# Refining a minibinder against the COG3617 prophage antirepressor

The starting design is a helical minibinder of 67 residues that lays its first two helices against a largely helical surface of its target, the COG3617 prophage antirepressor. All structures and binding outcomes described here come from computational prediction, and none has been measured.

Target sequence: MNTQLKPLANPFNFEALEVRTATDANNEVWFCAKDVCSVLDISWNGLDTLENMPENWKLVWKLPTSFGEKDTYFINEAGLYFLIFRSNKPKAKEFATWVCEEVLPTIRRQGFFGTLNPRDYRAIATDITKLTTALIHSKNVFEIKTLVPQLKTLHNLIGSKMPPLEMITADIQQHDLFLEG

Starting binder sequence: MTQRELARELIEEAAETVEEHGPRAAPALLFELEQLLAALFDDPEVLQELIDAMRTPMERVARERAQ

Folding the sequences together gives this model.
Amino acid sequence: MNTQLKPLANPFNFEALEVRTATDANNEVWFCAKDVCSVLDISWNGLDTLENMPENWKLVWKLPTSFGEKDTYFINEAGLYFLIFRSNKPKAKEFATWVCEEVLPTIRRQGFFGTLNPRDYRAIATDITKLTTALIHSKNVFEIKTLVPQLKTLHNLIGSKMPPLEMITADIQQHDLFLEG
Amino acid sequence: MTQRELARELIEEAAETVEEHGPRAAPALLFELEQLLAALFDDPEVLQELIDAMRTPMERVARERAQ
């Protein structure tokens, strides 16, 4: 299955907010931590501000200033989100709330966040149809116990609701389904 | 492929499946098709238009198989 995930929304336009950035050898983007803190209204106290971040989220770079070269701390995308979650700015709070209330629960239920491209959606819909017809015709309790969770998983992937079991397993008593784990 | 083209294909597949498996499959497949369309479209007017459009082919196929 070829699933394209929607990137998480960045509540800040860094081109307009003058946050210095750099690109490492792997083409990953790094953000000047002091500039990010300034945008987010977080007090900058040097390295102490970043003390709770894993070391691989931080990078030190010597940059020229009016007073000579100075150690400048950069953070990766994970570090950026870490600081966004600490910010009391309304837009940062809206982002954090959206991530906690919608994005992460959706990923937990569906395995991803974002929209499926039409080709993948179509393929999942076909698999749903196949499982449903197999269930409608099945008289085998073991087969039904195997296929129902698969059908539920496919519906969760596209954000749809599975039919009531009575609609797809009408030939078998629901009690028998619950007695076997 | 547009979302409307995708919806058309989903409706056609459901109708073909009811034709193949008989009218017993129609309630579950109709339920699932409505859920699939609702997951694709946020606009209630567009969703209702698509639901109305799908009923005619599904009802026709189910009626023809029952005869």
């Amino acid at each position: 299955m070829n699933t394209q995930l929607k990137p998480l929304a960045n509540p800040f336009n860094f081109e307009a907010l003058e946050v210095r950035t750099a690109t490492d050898a792997n083409n990953e983007v790094w953000f000047c931590a002091k500039d990010v803190c300034s945008v987010l209204d977080i007090s900058w106290n040097g390295l102490d501000t970043l003390e709770n971040m894993p070391e691989n989220w931080k990078l030190v770079w010597k940059l020229p200033t009016s007073f000579g070269e100075k150690d400048t701390y950069f953070i990766n995308e994970a570090g950026l989100y870490f600081l966004i979650f600490r910010s009391n700015k309304p837009k940062a709070k809206e982002f954090a709330t959206w991530v906690c209330e919608e994005v992460l629960p959706t990923i937990r239920r569906q395995g991803f966040f974002g929209t499926l491209n039409p080709r993948d959606y179509r393929a999942i819909a076909t698999d749903i149809t196949k499982l449903t017809t197999a269930l409608i015709h099945s008289k085998n309790v073991f087969e039904i116990k195997t296929l129902v969770p698969q059908l539920k998983t496919l519906h969760n992937l596209i954000g749809s609701k599975m039919p009531p079991l009575e609609m797809i397993t009408a030939d078998i008593q629901q009690h028998d389904l619950f007695l076997e784990g | 492929m547009t979302q409307r083209e995708l919806a058309r294909e989903l409706i056609e597949e459901a109708a073909e499946t009811v034709e193949e498996h008989g009218p017993r499959a129609a309630p579950a497949l109709l339920f699932e098709l409505e859920q699939l369309l609702a997951a694709l479209f946020d606009d209630p007017e567009v969703l209702q238009e698509l639901i109305d459009a799908m009923r005619t082919p599904m009802e026709r196929v189910a009626r023809e198989r029952a005869q």

On the binder's first helix, Leu6 rests against the target's Pro118, Tyr121 and Arg122, while Glu9 and Glu13 form salt bridges with that same arginine. Farther along, the binder's His21 hydrogen bonds to the target's His137.

On the second helix, Phe31 covers the target's Met162, Pro163, Pro164 and Met167, Glu32 hydrogen bonds to the target's Thr132 and His155, and Leu36 and Leu40 lie against the target's Tyr121. Each step below makes one replacement in the current lead, meaning the best design so far, and is judged against it.

## The surface around the target's Tyr121

Step 1 puts methionine in place of Leu36 on the binder's second helix, and predicted binding is stronger. Leucine touches the target's Tyr121, Ala125 and Ile158, and its backbone hydrogen bonds to Tyr121. Methionine keeps all of this and also reaches the target's Ile128. Its longer, unbranched side chain probably threads farther into this nonpolar patch. The design with Met36 becomes the current lead.

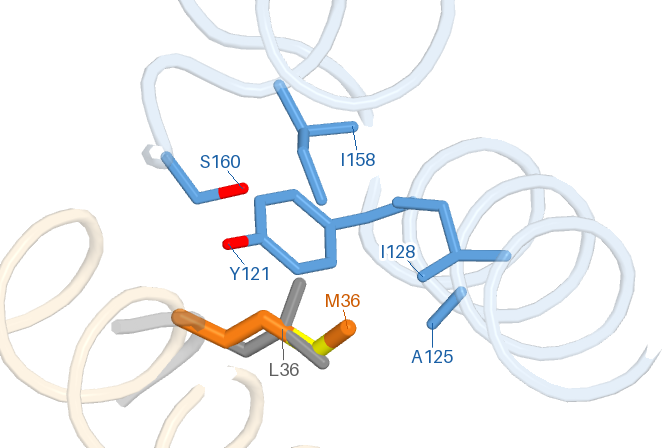
Methionine in place of Leu36 beside the target's Tyr121, Ala125, Ile128 and Ile158, with the old side chain in gray, the new one in orange and target residues in blue. Each close-up shows one of several predicted models, with close polar atoms joined by dashes; only those that persist from model to model count as bonds in the text.

In step 2, phenylalanine in place of Leu6 on the first helix is predicted to weaken binding greatly. The ring still meets the target's Pro118 and Tyr121 but loses leucine's contact with Arg122. At the other end of the helix, the binder's His21 loses its hydrogen bond to the target's His137. So distant a loss suggests that accommodating the rigid ring shifts the way the whole helix sits.

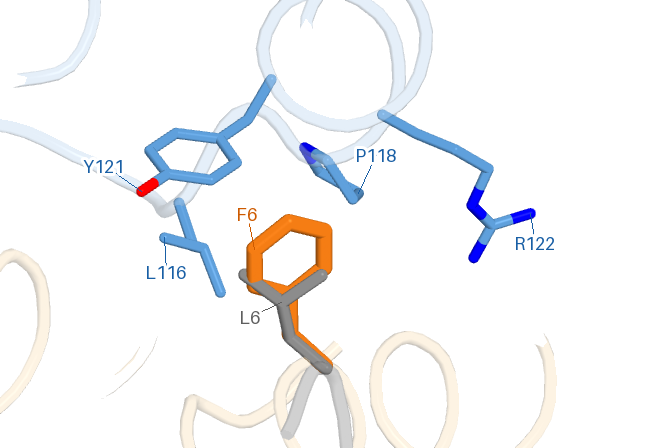
Phenylalanine in place of Leu6 near the target's Pro118, Tyr121 and Arg122, with the old binder overlaid on the new pose.

With serine in place of Met36, in step 3, predicted affinity falls. The backbone hydrogen bond and the contact with the target's Tyr121 survive, but serine is too short to reach Ala125, Ile128 or Ile158. The binder's Glu32 picks up a contact with Ile128, which apparently cannot make up for the missing hydrophobic side chain. Met36 stays.

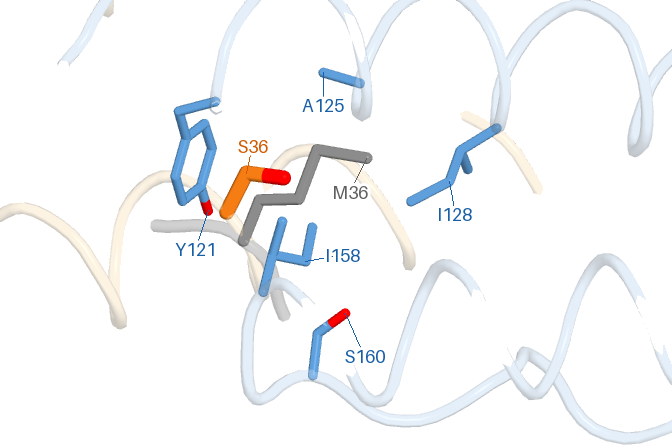
Serine in place of Met36, shown with the target's Tyr121, Ala125, Ile128 and Ile158.

Step 4 tries phenylalanine in place of Leu10 on the first helix, and predicted binding is weaker. In the current lead, Leu10 touches only the target's Tyr121, whereas the ring extends to Arg122 and Ala125 as well. Elsewhere, the binder's Thr17 parts from the target's Thr129, and contact with the target's Ser160 passes from the binder's Gln35 to Ala39. The extra bulk may buy local contact at the expense of the overall fit.

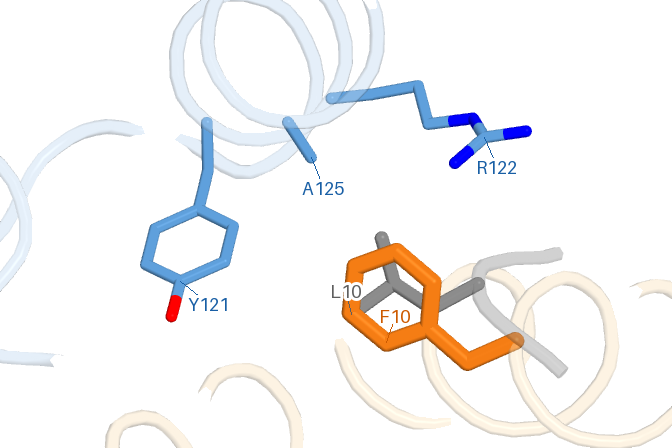
Phenylalanine in place of Leu10, facing the target's Tyr121, Arg122 and Ala125.

Lysine in place of Leu10, in step 5, makes predicted affinity fall steeply. The variant cannot be placed reliably on the target, so there are no new contacts to compare with leucine's packing against Tyr121. One plausible cause is that a positive charge is poorly tolerated in a nonpolar spot close to the target's Arg122.

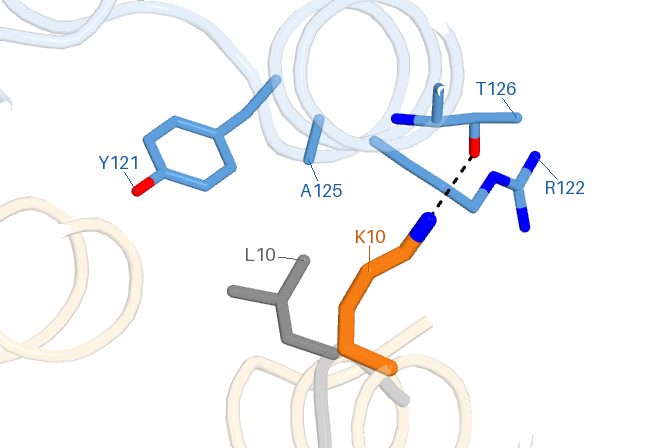
Lysine in place of Leu10, drawn with the target's Tyr121, Arg122, Ala125 and Thr126.

## Polar groups along the target's helices

Step 6 places leucine in place of Glu32, midway along the second helix, and predicted binding is far weaker. Glutamate hydrogen bonds to the target's Thr132 and His155 and lies against Pro163. Leucine touches Ile128, Thr132 and Pro163, but its side chain cannot form hydrogen bonds and it loses His155 altogether. The binder's Leu29 and Gln35 also come away from the target's Thr132 and Ser160, respectively. The likely lesson is that polar groups within an interface need partners, and hydrophobic contact is a poor substitute.

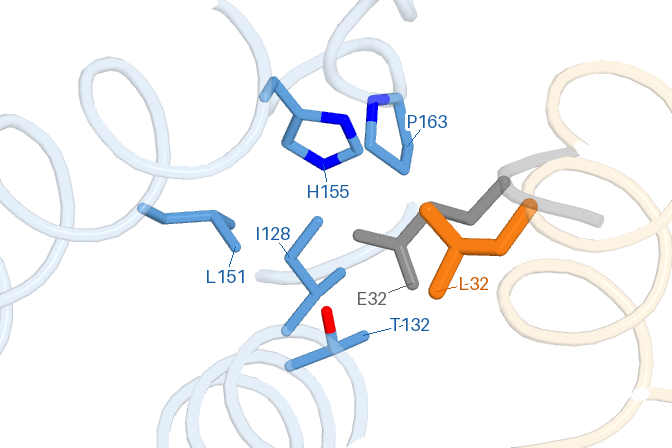
Leucine in place of Glu32, among the target's Ile128, Thr132, His155 and Pro163.

Threonine in place of Leu10, in step 7, is predicted to weaken binding sharply. Threonine gains a hydrogen bond to the target's Arg122 but gives up the contact with Tyr121. The binder's His21 also loses its hydrogen bond to the target's His137, and Met36 no longer reaches the target's Ile128. Since aromatic, charged and small polar replacements all fare worse, position 10 seems to need a medium aliphatic side chain, perhaps to seat the helix.

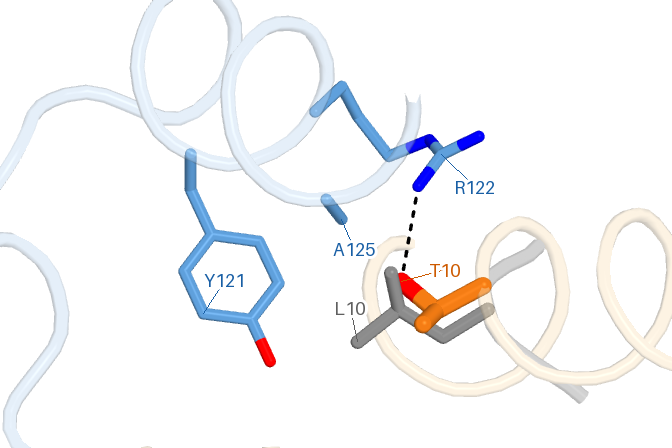
Threonine in place of Leu10, next to the target's Tyr121, Arg122 and Ala125.

## The target loop around Pro163 and the patch at Pro118

In step 8, aspartate in place of Phe31 on the second helix lowers predicted affinity. The phenyl ring spans the target's Met162, Pro163, Pro164 and Met167, while aspartate retains only Pro163. Prolines and methionines offer a nonpolar surface well suited to an aromatic face, and a short, charged side chain probably leaves much of it uncovered.

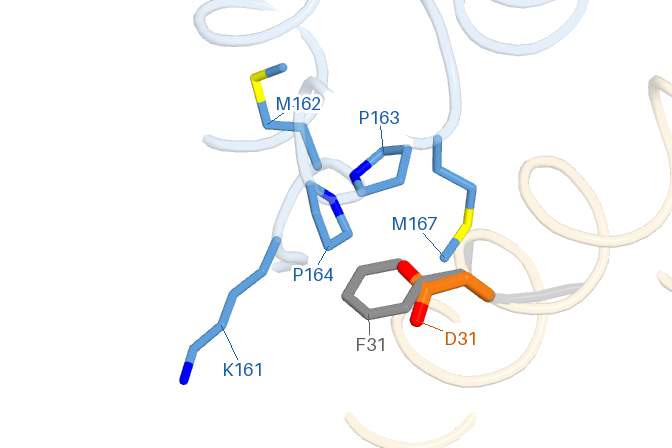
Aspartate in place of Phe31, alongside the target's Met162, Pro163, Pro164 and Met167.

Step 9 introduces tryptophan in place of Gln35, one helical turn farther on, and predicted binding is about the same. Both side chains lie against the target's Ser160 and Lys161. The much larger ring finds no new partner, which suggests that this position has room to spare and little to gain from bulk. The current lead keeps Gln35.

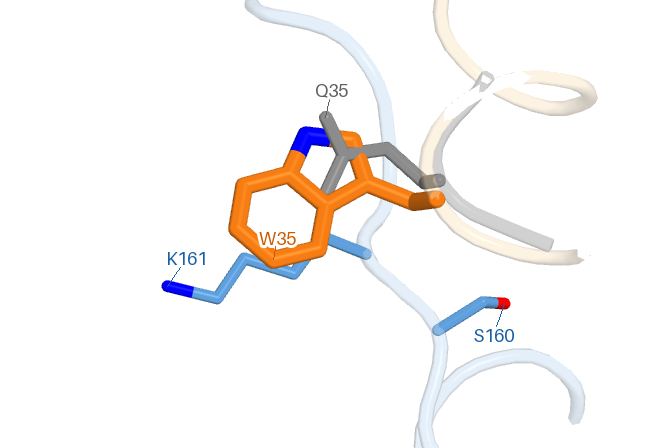
Tryptophan in place of Gln35, by the target's Ser160 and Lys161.

With methionine in place of Leu6 on the first helix, in step 10, predicted binding is weaker. Methionine touches the target's Pro118, Tyr121 and Arg122 just as leucine does, so the contacts do not explain the result. The same exchange is favored at position 36, a reminder that the value of a replacement depends on its surroundings.

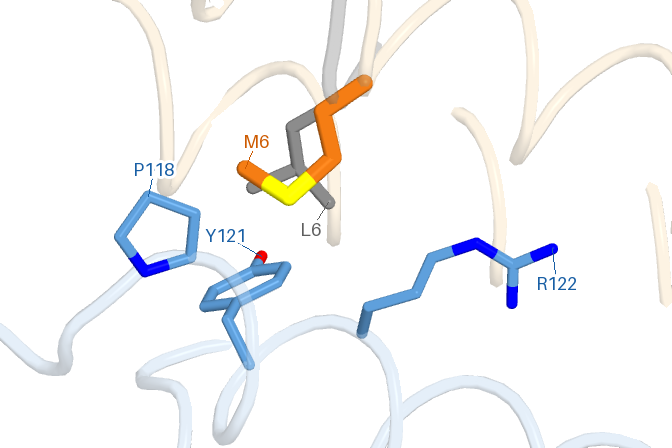
Methionine in place of Leu6, with the target's Pro118, Tyr121 and Arg122.

Tyrosine in place of Phe31, in step 11, leaves predicted affinity essentially unchanged. Tyrosine preserves the ring's contacts with the target's Met162, Pro163, Pro164 and Met167 and adds Lys161. The shared aromatic ring appears to do the useful work, with little contribution from the hydroxyl. Phe31 is retained.

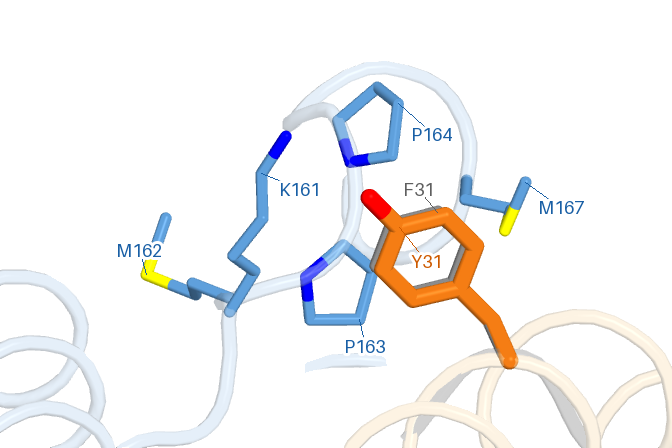
Tyrosine in place of Phe31, shown with the target's Lys161 through Pro164 and Met167.

Step 12 sets leucine in place of Ala39 on the second helix and is predicted to weaken binding. Alanine only grazes the target's Tyr121, Ile158, Gly159 and Ser160. Leucine makes fuller contact with Gly159 and Ser160, and the binder's Glu32 gains contact with the target's Ile128. These gains do not account for the decline, although a glycine and a serine offer little to a large hydrophobic group.

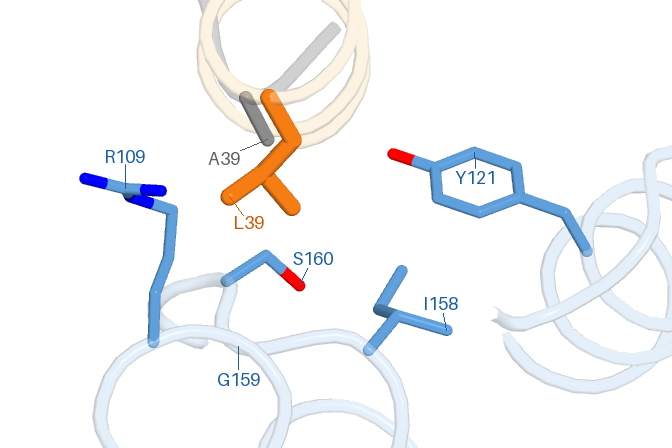
Leucine in place of Ala39, near the target's Tyr121, Ile158, Gly159 and Ser160.

In step 13, with methionine in place of Phe31, predicted affinity falls. Methionine holds on to the target's Pro163, Pro164 and Met167 but loses Met162. Taken with the aspartate and tyrosine results, this suggests that being hydrophobic is not enough here, and that the loop prefers a broad, flat ring.

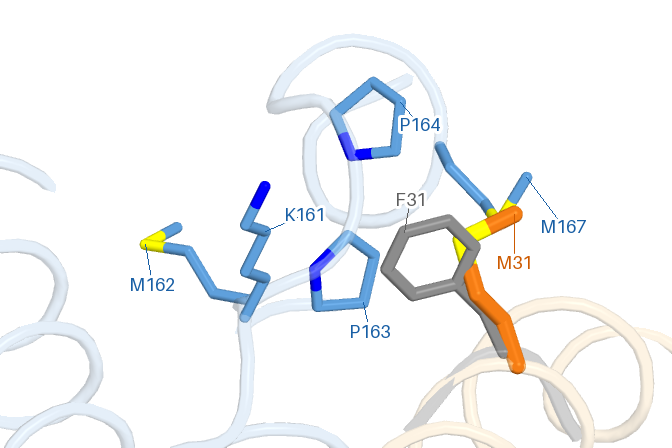
Methionine in place of Phe31, beside the target's Met162, Pro163, Pro164 and Met167.

## Behind the interface and along the target's Tyr121 to His137 helix

Step 14 puts phenylalanine in place of Leu50 on the binder's third helix, and predicted affinity rises. Neither residue makes lasting contact with the target, so direct contacts offer no explanation. The larger ring might improve the binder's own packing and steady the helices that face the target, but that is conjecture. Phe50 is carried forward with Met36 in the current lead.

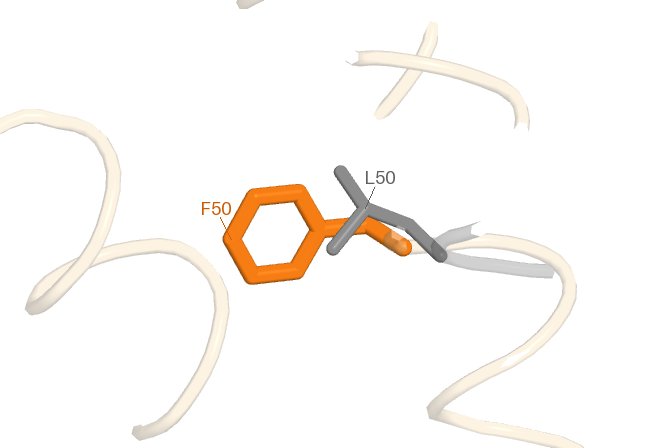
Phenylalanine in place of Leu50, with no target residue near enough to be drawn.

Valine in place of Ala25, in step 15, makes no appreciable difference to predicted binding. At this position early in the second helix, alanine just brushes the target's Ile136, and valine settles against it. Meanwhile the binder's His21 loses its hydrogen bond to the target's His137, so gain and loss may cancel. Ala25 stays.

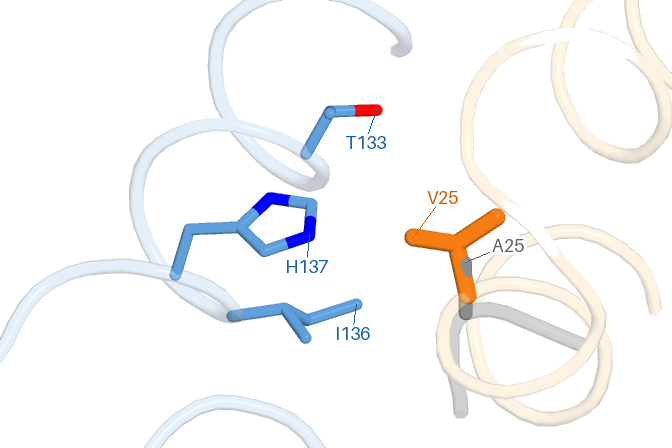
Valine in place of Ala25, near the target's Thr133, Ile136 and His137.

Step 16 tries glutamine in place of Glu13 on the first helix, and predicted affinity holds roughly level. The salt bridge to the target's Arg122 becomes a hydrogen bond, the bond to Thr126 persists, and another forms to Thr129. The binder's Leu29 loses contact with the target's Thr132. Neutral hydrogen bonding seems able to stand in for the charge pair, but with no clear gain the current lead keeps Glu13.

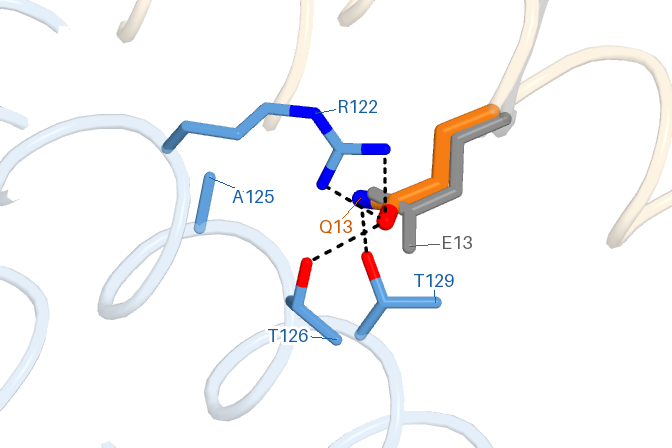
Glutamine in place of Glu13, facing the target's Arg122, Thr126 and Thr129.

In step 17, leucine in place of Met36 restores the original residue, and predicted binding is weaker. With Phe50 present, methionine lies against the target's Ala125 and Ile128, while leucine touches Tyr121, Ala125 and Ile158. Both keep the backbone hydrogen bond to Tyr121. Methionine is thus favored with or without Phe50, plausibly because it reaches Ile128, which neither leucine nor serine does.

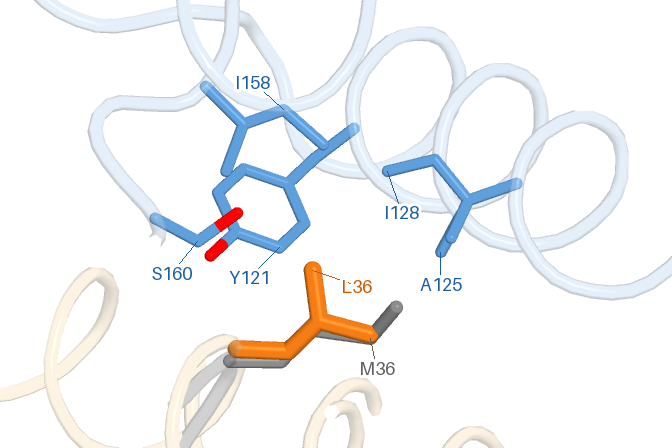
Leucine in place of Met36, among the target's Tyr121, Ala125, Ile128 and Ile158.

## The interface as a whole

The best design overall carries methionine in place of Leu36 and phenylalanine in place of Leu50. Its predicted binding is far stronger than that of the starting design, and its interface is modelled with confidence.

Final binder sequence: MTQRELARELIEEAAETVEEHGPRAAPALLFELEQMLAALFDDPEVLQEFIDAMRTPMERVARERAQ

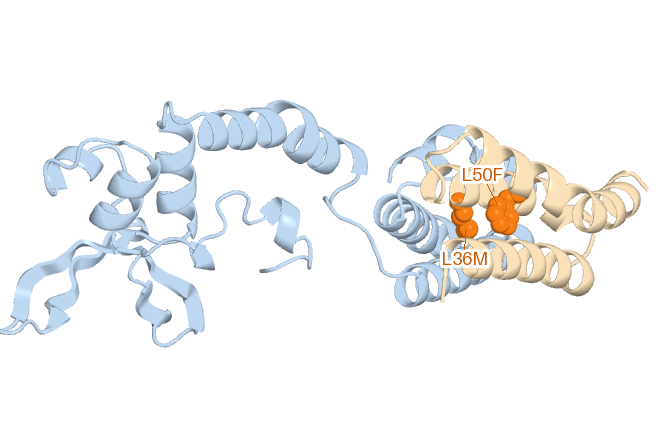
The final complex, with the target in pale blue, the binder in pale orange and the changed side chains, Met36 and Phe50, as orange spheres.

The predictions favor a binder that meets the surface around the target's Tyr121 with nonpolar side chains of particular shapes: leucine at positions 6 and 10, and methionine at 36 to reach the target's Ile128. They favor an aromatic ring at 31, either phenylalanine or tyrosine, over the target's prolines and methionines, and glutamate at 32 to partner the target's Thr132 and His155. Away from the interface, phenylalanine is preferred to leucine at 50.

Other binder positions are more tolerant, with similar predicted binding for glutamate or glutamine at 13, alanine or valine at 25, and glutamine or tryptophan at 35. The replacements to avoid, according to the predictions, are phenylalanine or methionine at 6, an aromatic, charged or polar residue at 10, loss of the ring at 31, a hydrophobic residue at 32, a shorter side chain at 36 and added bulk at 39.